Nanobody variants against L-fuculose-phosphate aldolase

How does a nanobody grip a surface where acidic, basic and greasy side chains lie side by side? This site on L-fuculose-phosphate aldolase from Bacillota mixes glutamates, arginines and leucines, mostly on helices and a loop. A binder must cover the nonpolar parts while finding partners for the polar groups it takes away from water.

Target sequence: MLMIEERKKIVEFGKKLITEGLTTGTGGNISIVDREKGYFAISPSGIDYFETEIEDIVIMDLEGNVVEGKRKPSSEFEMHRLIYLNREESGAVVHCHSTFATVLACNRMDLPASNYIIADAGGKDIKCAEYATFGTREIGEKAVEAMVGRRACLQANHGQITFGKTLESAFNLAKTVEQLSKIHVFASACGKPVIIDDEEVENIVHRFQNYGQSTKEEQ

Starting nanobody: QVQLVESGGGVVQPGRSLRLSCAASGFTFRFYAMGWYRQAPGKQRELVASIGPLGTKINYADSVKGRFTISRDNSKNTMYLQMNSLKPEDTAVYYCATLNSGGNRKAEYWGQGTQVTVSS

The two are predicted to dock like this:
């Protein structure tokens, strides 16, 4: 069985998508890449996260072929594959239909610096990728375009996608994107958000490089 | 629009070498597996070599194994074919192609071709 430890993490974090309120039903998908072998492990299509076992995780190569697994892979595998091909630093990808990120995505809005924590995403904003039909290569191409200089984007009328060096990093960024989206939506509902200017966001990005315990996985 | 432009063809004597280049534009080169094909007069176009998006996972036709080397440079959007120990039977028009994902590396888009002629 290929990528056993990665499969275990995907099963664990799939449950966390539900318990941490980042998706409902069978929406969303998670993958981890093994760059030495040229494979990635990805969640299956349409299986309840609490019924998913390690044997249900699908191994794909970076050309989009199934290498191992009894299940159909997530129908969204192309956007995971293209991120791995485009961003050599990417080790894991998380896609989810989190409510507030999706609200902004339905308006096709970028997420601006209404809160200073946006600097965790690498800059002043998180772009909304142009609309593309789910399950196509085009949705991955639009996500890659929107993620230039970032580890996250919103996806028009759909949800959000993040990547990180590790699954933990990608997942934590998905939670941050959701929280930032929620803050922006509510700030907009009760007033006019005051957006932090570009120079100050750059200062905060620099300060975050020295924040807390020095770990490099999220950078 | 997708453009693939081959260069480096020519007339050479048997035993000599040529290096073909394929310059790609109008698409994201690093997302595609790529291939070199050739077509001799009166023959069907045949796969010579293919290479995955990351420059790994390389396949060669048996007739060229050990003599030809495929490579790519994703920073320059260029694929190469180093052809050593050329034989008269290598004479053909050589085509660069993009190959599909999720399949058997079926060609999707083609270049115009470059002529390679091996004769004494």
């Amino acid at each position: 069985m290929l990528m056993i430890e990665e499969r275990k993490k995907i099963v664990e974090f799939g449950k966390k998508l539900i318990t941490e309120g980042l998706t409902t039903g069978t929406g969303g998908n998670i993958s981890i890449v093994d760059r030495e072998k040229g494979y990635f492990a990805i969640s299956p299509s349409g299986i309840d996260y609490f019924e998913t076992e390690i044997e249900d995780i699908v191994i794909m190569d970076l050309e989009g072929n199934v290498v191992e697994g009894k299940r159909k892979p997530s129908s969204e595998f192309e956007m995971h594959r293209l991120i791995y091909l485009n961003r050599e630093e990417s080790g894991a990808v998380v896609h989810c239909h989190s409510t507030f990120a999706t609200v902004l995505a339905c308006n096709r809005m970028d997420l601006p610096a209404s809160n200073y924590i946006i600097a965790d995403a690498g800059g002043k904003d998180i772009k909304c990728a142009e609309y593309a039909t789910f399950g196509t290569r085009e949705i991955g191409e639009k996500a890659v375009e929107a993620m230039v200089g970032r580890r996250a984007c919103l996806q028009a009328n759909h949800g959000q996608i993040t990547f990180g060096k590790t699954l933990e990093s990608a997942f934590n960024l998905a939670k941050t994107v959701e929280q930032l989206s929620k803050i922006h939506v509510f700030a907009s509902a009760c007033g006019k958000p005051v957006i932090i200017d570009d120079e100050e966001v750059e200062n905060i990005v620099h300060r975050f490089q020295n924040y807390g315990q020095s770990t490099k996985e999220e950078q | 629009q997708v453009q693939l432009v081959e260069s480096g063809g020519g007339v050479v004597q048997p035993g000599r070498s040529l290096r073909l280049s394929c310059a790609a534009s109008g698409f994201t080169f690093r997302f595609y597996a790529m291939g070199w094909y050739r077509q001799a007069p009166g023959k069907q176009r045949e796969l010579v070599a293919s290479i995955g998006p990351l420059g790994t996972k390389i396949n060669y036709a048996d007739s060229v194994k050990g003599r030809f080397t495929i490579s790519r440079d994703n920073s320059k959007n260029t694929m190469y074919l180093q052809m050593n120990s050329l034989k008269p039977e290598d004479t053909a028009v050589y085509y660069c192609a993009t190959l599909n994902s999720g399949g058997n590396r079926k060609a999707e888009y083609w270049g115009q071709g470059t002529q390679v002629t091996v004769s004494s």

All structures and binding outcomes here are computed predictions, not measurements. Residues are numbered sequentially along each chain, not by an antibody scheme. Every change is made in the binder, and each mutant is compared with the current lead, which at first is the starting nanobody.

1. What does K57T do in CDR2? Predicted affinity falls sharply. The lysine only grazes the target's K37, Y39 and E63, yet with threonine the nanobody has no reliable placement. Such faint contacts do not explain so large a loss.

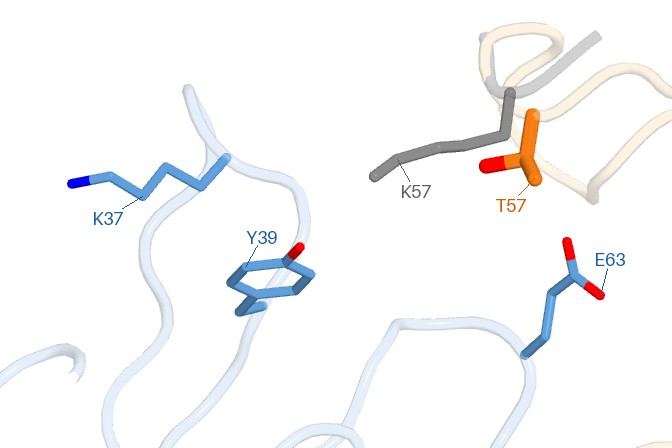
K57T is shown near target K37, Y39 and E63, with the old side chain gray, the new one orange and the target's residues blue. Dashes in these pictures mark polar contacts in a single prediction; the discussion ignores those that don't recur across predictions.

2. How does an acid fare at the same position, as K57D? It ranks worse than the current lead. The light touch on the target gives way to an uncertain binding mode. Since reversing the charge costs less than neutral threonine does, charge alone is unlikely to explain the preference for lysine.

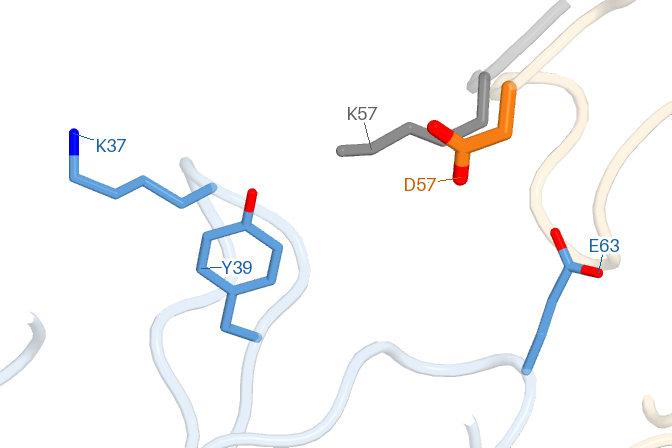
K57D is shown with target K37, Y39 and E63.

3. What follows from G102Y in CDR3? The result is a large predicted loss. The glycine makes a backbone-to-backbone hydrogen bond with target E63, while the mutant cannot be placed with confidence. A ring may crowd this close approach or disfavor the bend that glycine allows.

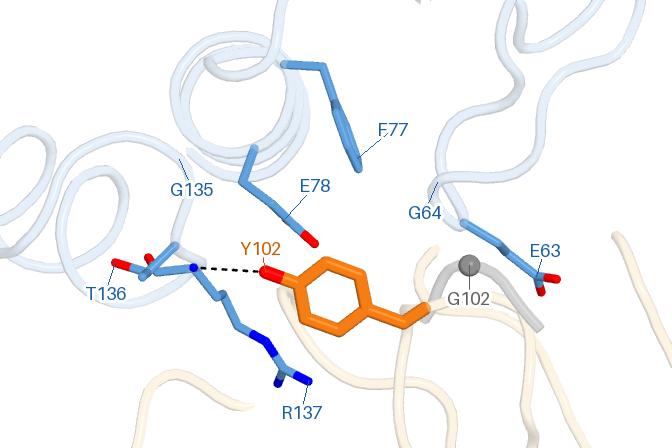
G102Y appears among target E63, G64, F77, E78, G135, T136 and R137.

4. And a smaller ring, G102H? This scores below the current lead too, though less severely. No dependable complex replaces the one with the backbone bond to target E63. Both results at this position fit a shortage of room for a side chain.

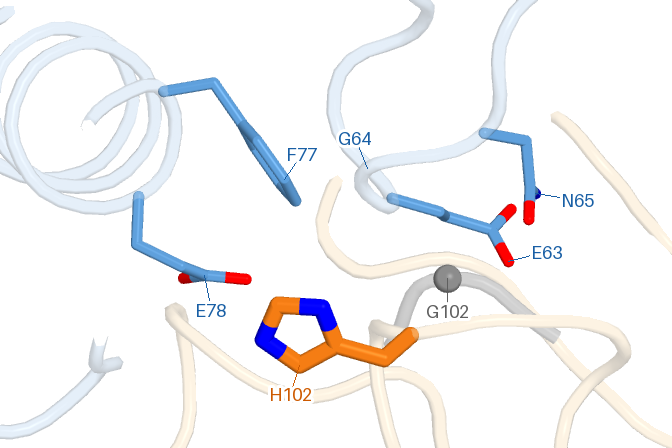
G102H appears among target E63, G64, N65, F77 and E78.

5. What about the neighboring glycine, with G103Y? The change is predicted to be very harmful. The glycine backbone hydrogen-bonds to target N65, and with tyrosine the docking becomes uncertain. This stretch of CDR3 may need to be small or flexible to lie against the target's loop.

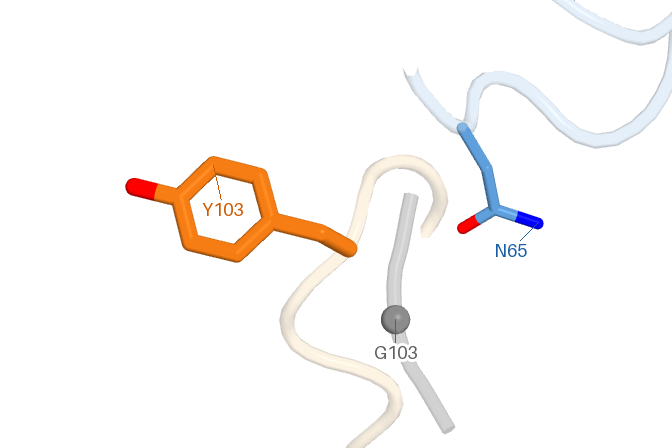
G103Y is drawn beside target N65.

6. What does an added methyl group, S101T, do in CDR3? Predicted affinity rises, and this mutant becomes the current lead. Serine hydrogen-bonds to target E78 and R137, whereas threonine bonds to R81 and R137 and also rests against R81. Elsewhere, binder A33 meets target E63, binder K57 bonds to the backbone of target K37, and the backbone of binder N104 bonds to target N65. Threonine probably helps by adding packing surface while keeping a hydroxyl for its charged neighbors.

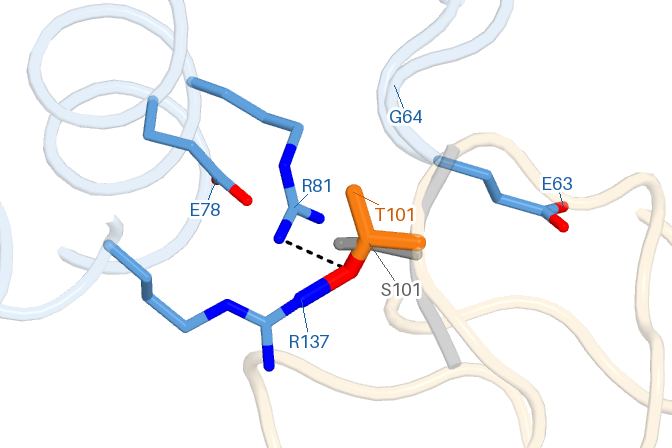
S101T is shown with target E63, G64, E78, R81 and R137.

7. How does A33R in CDR1 compare? It ranks far worse. The alanine sits against target E63, and although arginine could in principle pair with that acid, no convincing complex emerges. The space may be too tight for such a long side chain.

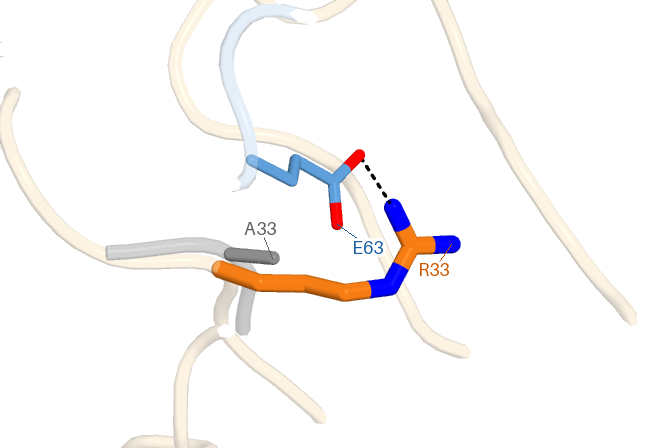
A33R is drawn beside target E63.

8. What happens when P53G removes a proline from CDR2? There is a predicted gain, and the change joins S101T in the current lead. Proline lies against target E63 and L85, while glycine hydrogen-bonds to E63 through its backbone, as binder L54 now does too. Binder Y32 moves its hydrogen bond from target R137 to E141 and packs there. Binder A33 loses its contact with target E63, and binder K57 its bond to target K37. A freer loop plausibly presents its backbone better to the glutamate.

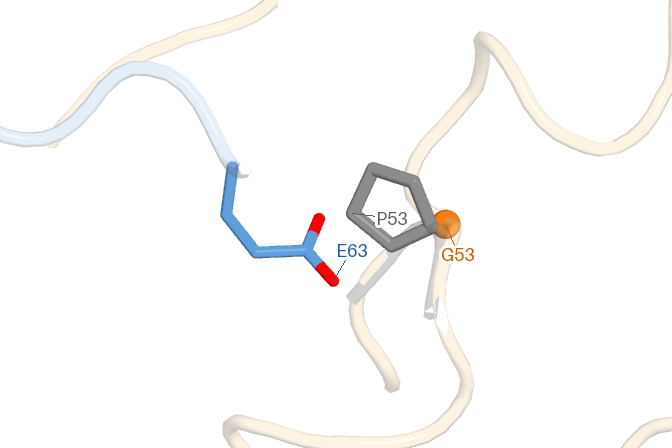
P53G is shown at target E63, with the old binder laid onto the new pose.

9. What is the effect of L54F, next along CDR2? Predicted affinity drops steeply. Leucine nestles against target E63 and L85 while its backbone bonds to E63, but the phenylalanine mutant has no trustworthy fit. Both side chains are nonpolar, so size or shape is the likely difficulty.

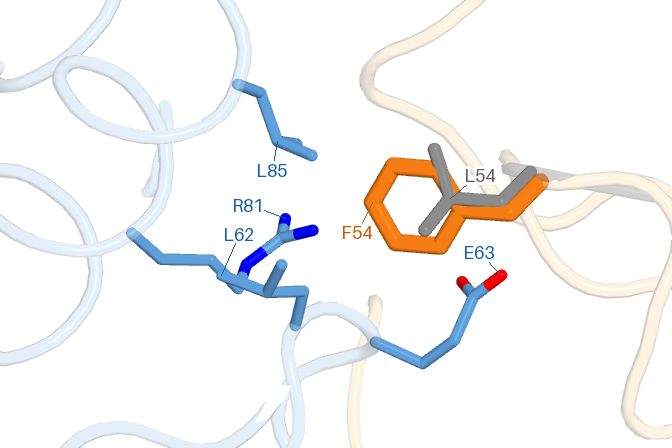
L54F is laid onto the earlier design's pose, near target L62, E63, R81 and L85.

10. How does E108W in CDR3 rank? It scores far below the current lead. The glutamate forms a salt bridge with target R137, and with tryptophan the nanobody's position is in doubt. Losing the charge pair is a reasonable explanation, although the added bulk may also matter.

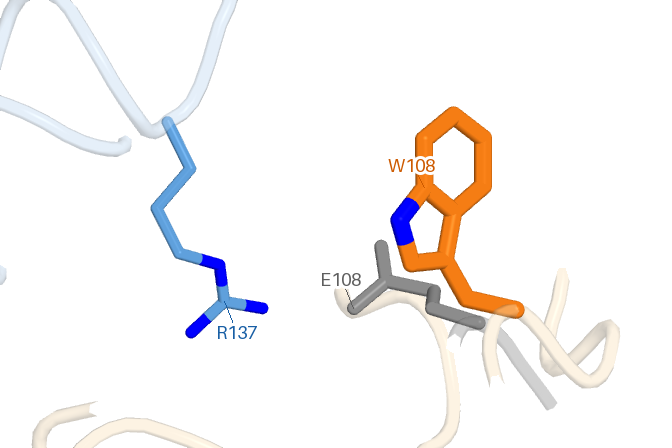
E108W is drawn beside target R137.

11. What if position 53 takes a polar side chain, as G53Q? A large predicted loss follows. The glycine backbone bonds to target E63, while glutamine yields no well-defined complex. Glycine now outranks both proline and glutamine, which suggests that this spot rewards smallness or backbone freedom.

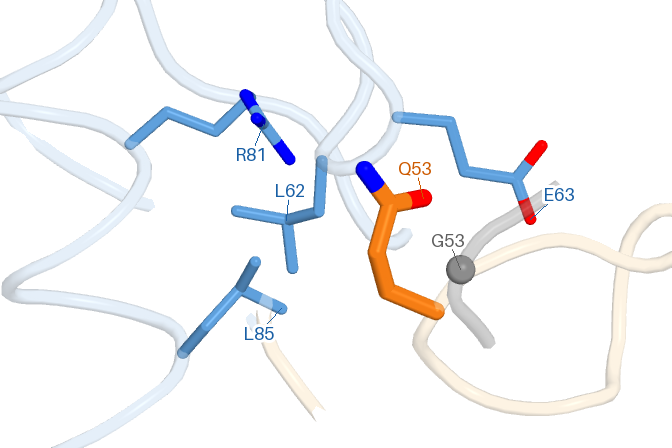
G53Q appears with target L62, E63, R81 and L85.

12. How does L54Y compare with the leucine? It ranks far worse. Leucine's contacts with target E63 and L85 again give way to an unreliable placement. With or without a hydroxyl, a flat aromatic ring seems a poor substitute for the branched aliphatic side chain.

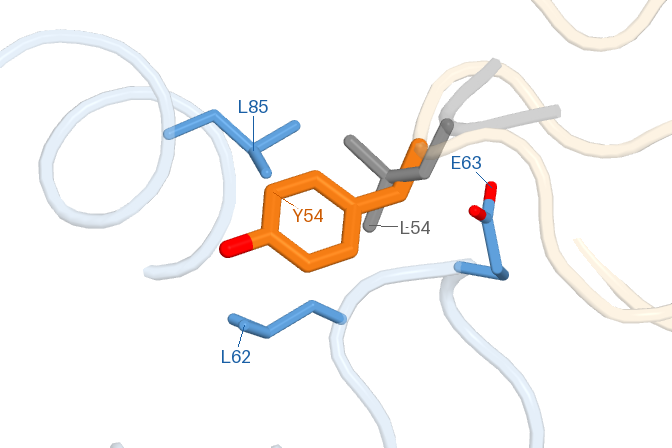
L54Y appears with target L62, E63 and L85.

13. What does T101D do near the target's arginines? Predicted affinity falls a long way. In the current lead, threonine fits against target G64, F77 and E78 and hydrogen-bonds to E78, R81 and R137. Aspartate merely brushes R137. The backbone of binder T56 gains a bond to target E63, but binder K57 loses a salt bridge to target D61. A carboxylate cannot donate a hydrogen bond as a hydroxyl can, and target E78 may repel it.

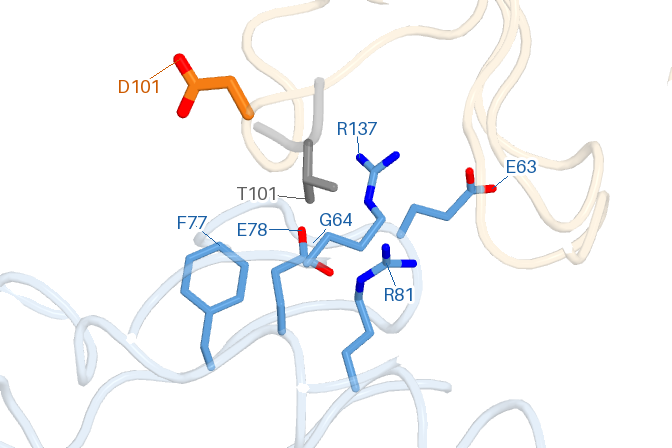
T101D is shown among target E63, G64, F77, E78, R81 and R137.

14. What comes of T56R in CDR2? It is predicted to be helpful and is carried forward with S101T+P53G. Threonine hydrogen-bonds to target E63, while arginine lies against that residue and bonds to it through the backbone. The backbones of binder G55 and K57 also gain bonds to E63, and binder L54 reaches target L62. In exchange, binder G53 loses its bond to target E63, binder K57 its salt bridge to target D61, and binder F31 its contact with target N86. The arginine shows no salt bridge, so the benefit may come from the loop settling around the glutamate.

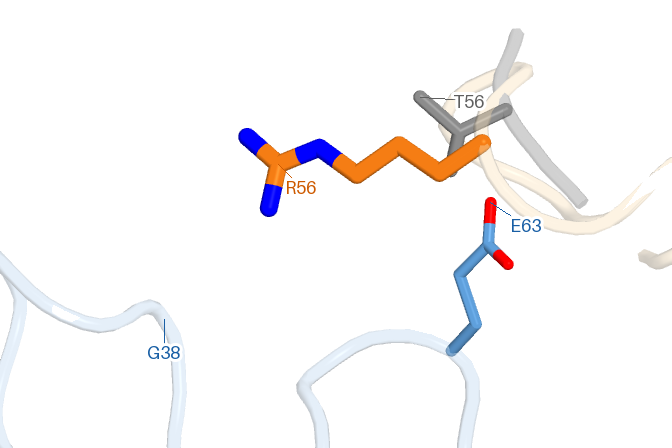
T56R is shown with target G38 and E63.

15. How does T101D fare once the binder carries R56? It scores below the current lead. This time aspartate forms salt bridges with target R81 and R137, but it also presses against the like-charged E78. Threonine's hydrogen bond to E78 and its packing with target G64 and F77 are gone. The new charge pairs apparently do not repay those costs.

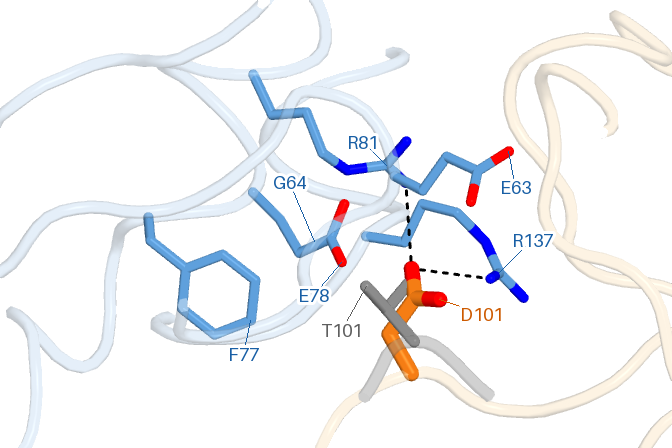
T101D is drawn with target E63, G64, F77, E78, R81 and R137.

16. What about a hydroxyl on a larger frame, T101Y? The predicted loss is large. Threonine's close fit among target G64, F77, E78, R81 and R137 is replaced by no credible arrangement. Tyrosine holds its hydroxyl much farther from the backbone, and its ring is probably too big for this space.

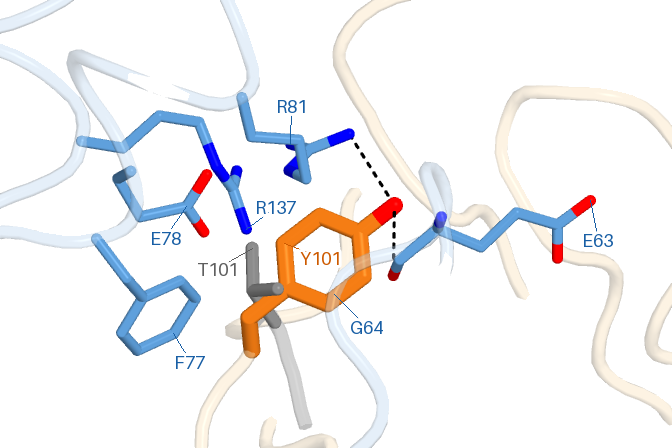
T101Y appears among target E63, G64, F77, E78, R81 and R137.

17. Where does L99W in CDR3 stand? It ranks far worse than the current lead. Leucine hydrogen-bonds to target R137 through its backbone, and the tryptophan mutant's binding mode is unresolved. That contact alone does not explain the result, though a bulkier residue could distort the loop.

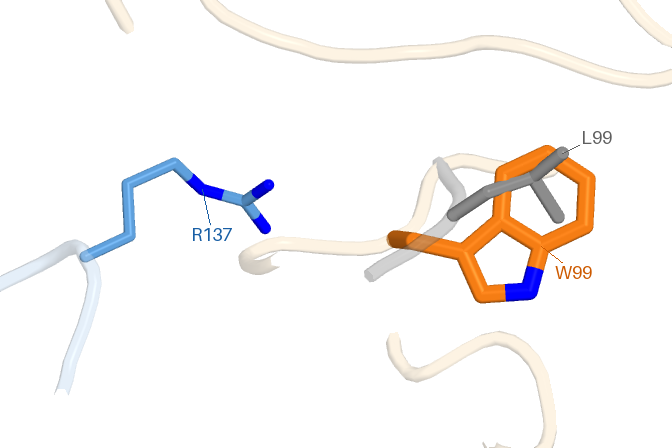
L99W is laid onto the earlier design's pose, beside target R137.

18. What does F31L do in CDR1? Predicted affinity falls heavily. Phenylalanine covers target L82, L85 and E141 while its backbone bonds to R81, and with leucine the complex cannot be modelled with assurance. The smaller side chain may be unable to span this helical surface as the ring does.

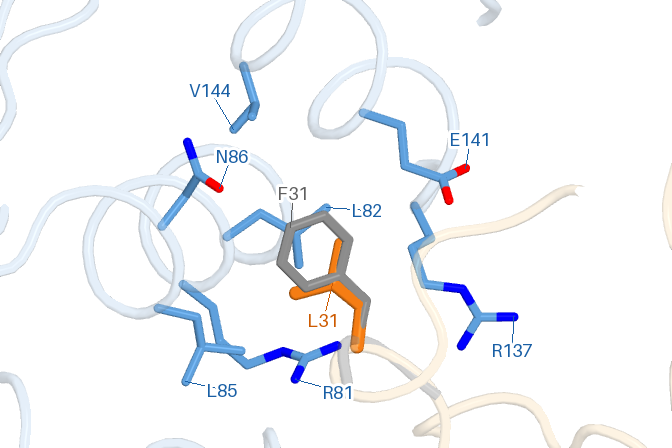
F31L is laid onto the earlier design's pose, among target R81, L82, L85, N86, R137, E141 and V144.

The best design of the series is S101T+P53G+T56R. It ranks far better than the starting nanobody, and its interface is predicted with confidence.

Final sequence: QVQLVESGGGVVQPGRSLRLSCAASGFTFRFYAMGWYRQAPGKQRELVASIGGLGRKINYADSVKGRFTISRDNSKNTMYLQMNSLKPEDTAVYYCATLNTGGNRKAEYWGQGTQVTVSS

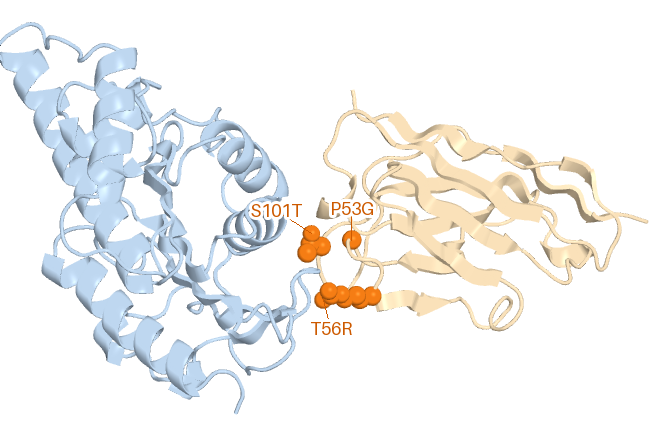
The whole final complex is shown with the target pale blue, the binder pale orange and the side chains that differ from the start as orange spheres.

What does this target want from a binder? The predictions favor a CDR2 that holds target E63 with backbone hydrogen bonds from binder residues 54 to 57. They prefer glycine at 53, arginine at 56 and lysine at 57, with leucine at 54 against target L62 and L85. In CDR1, they favor phenylalanine at 31 over target L82 and L85. Beside it, binder R30 and Y32 bond to target N86 and E141 respectively, though neither is varied here.

In CDR3, the predictions favor threonine at 101, whose compact, neutral side chain can serve target E78, R81 and R137 together. Target R137 also engages the backbone of binder L99 and the acid of binder E108. The changes they disfavor are aromatic rings at binder positions 54, 99, 101, 102, 103 and 108, long side chains at 33 and 53, leucine in place of the ring at 31, threonine or aspartate at 57, and an acid at 101 next to the target's own glutamate.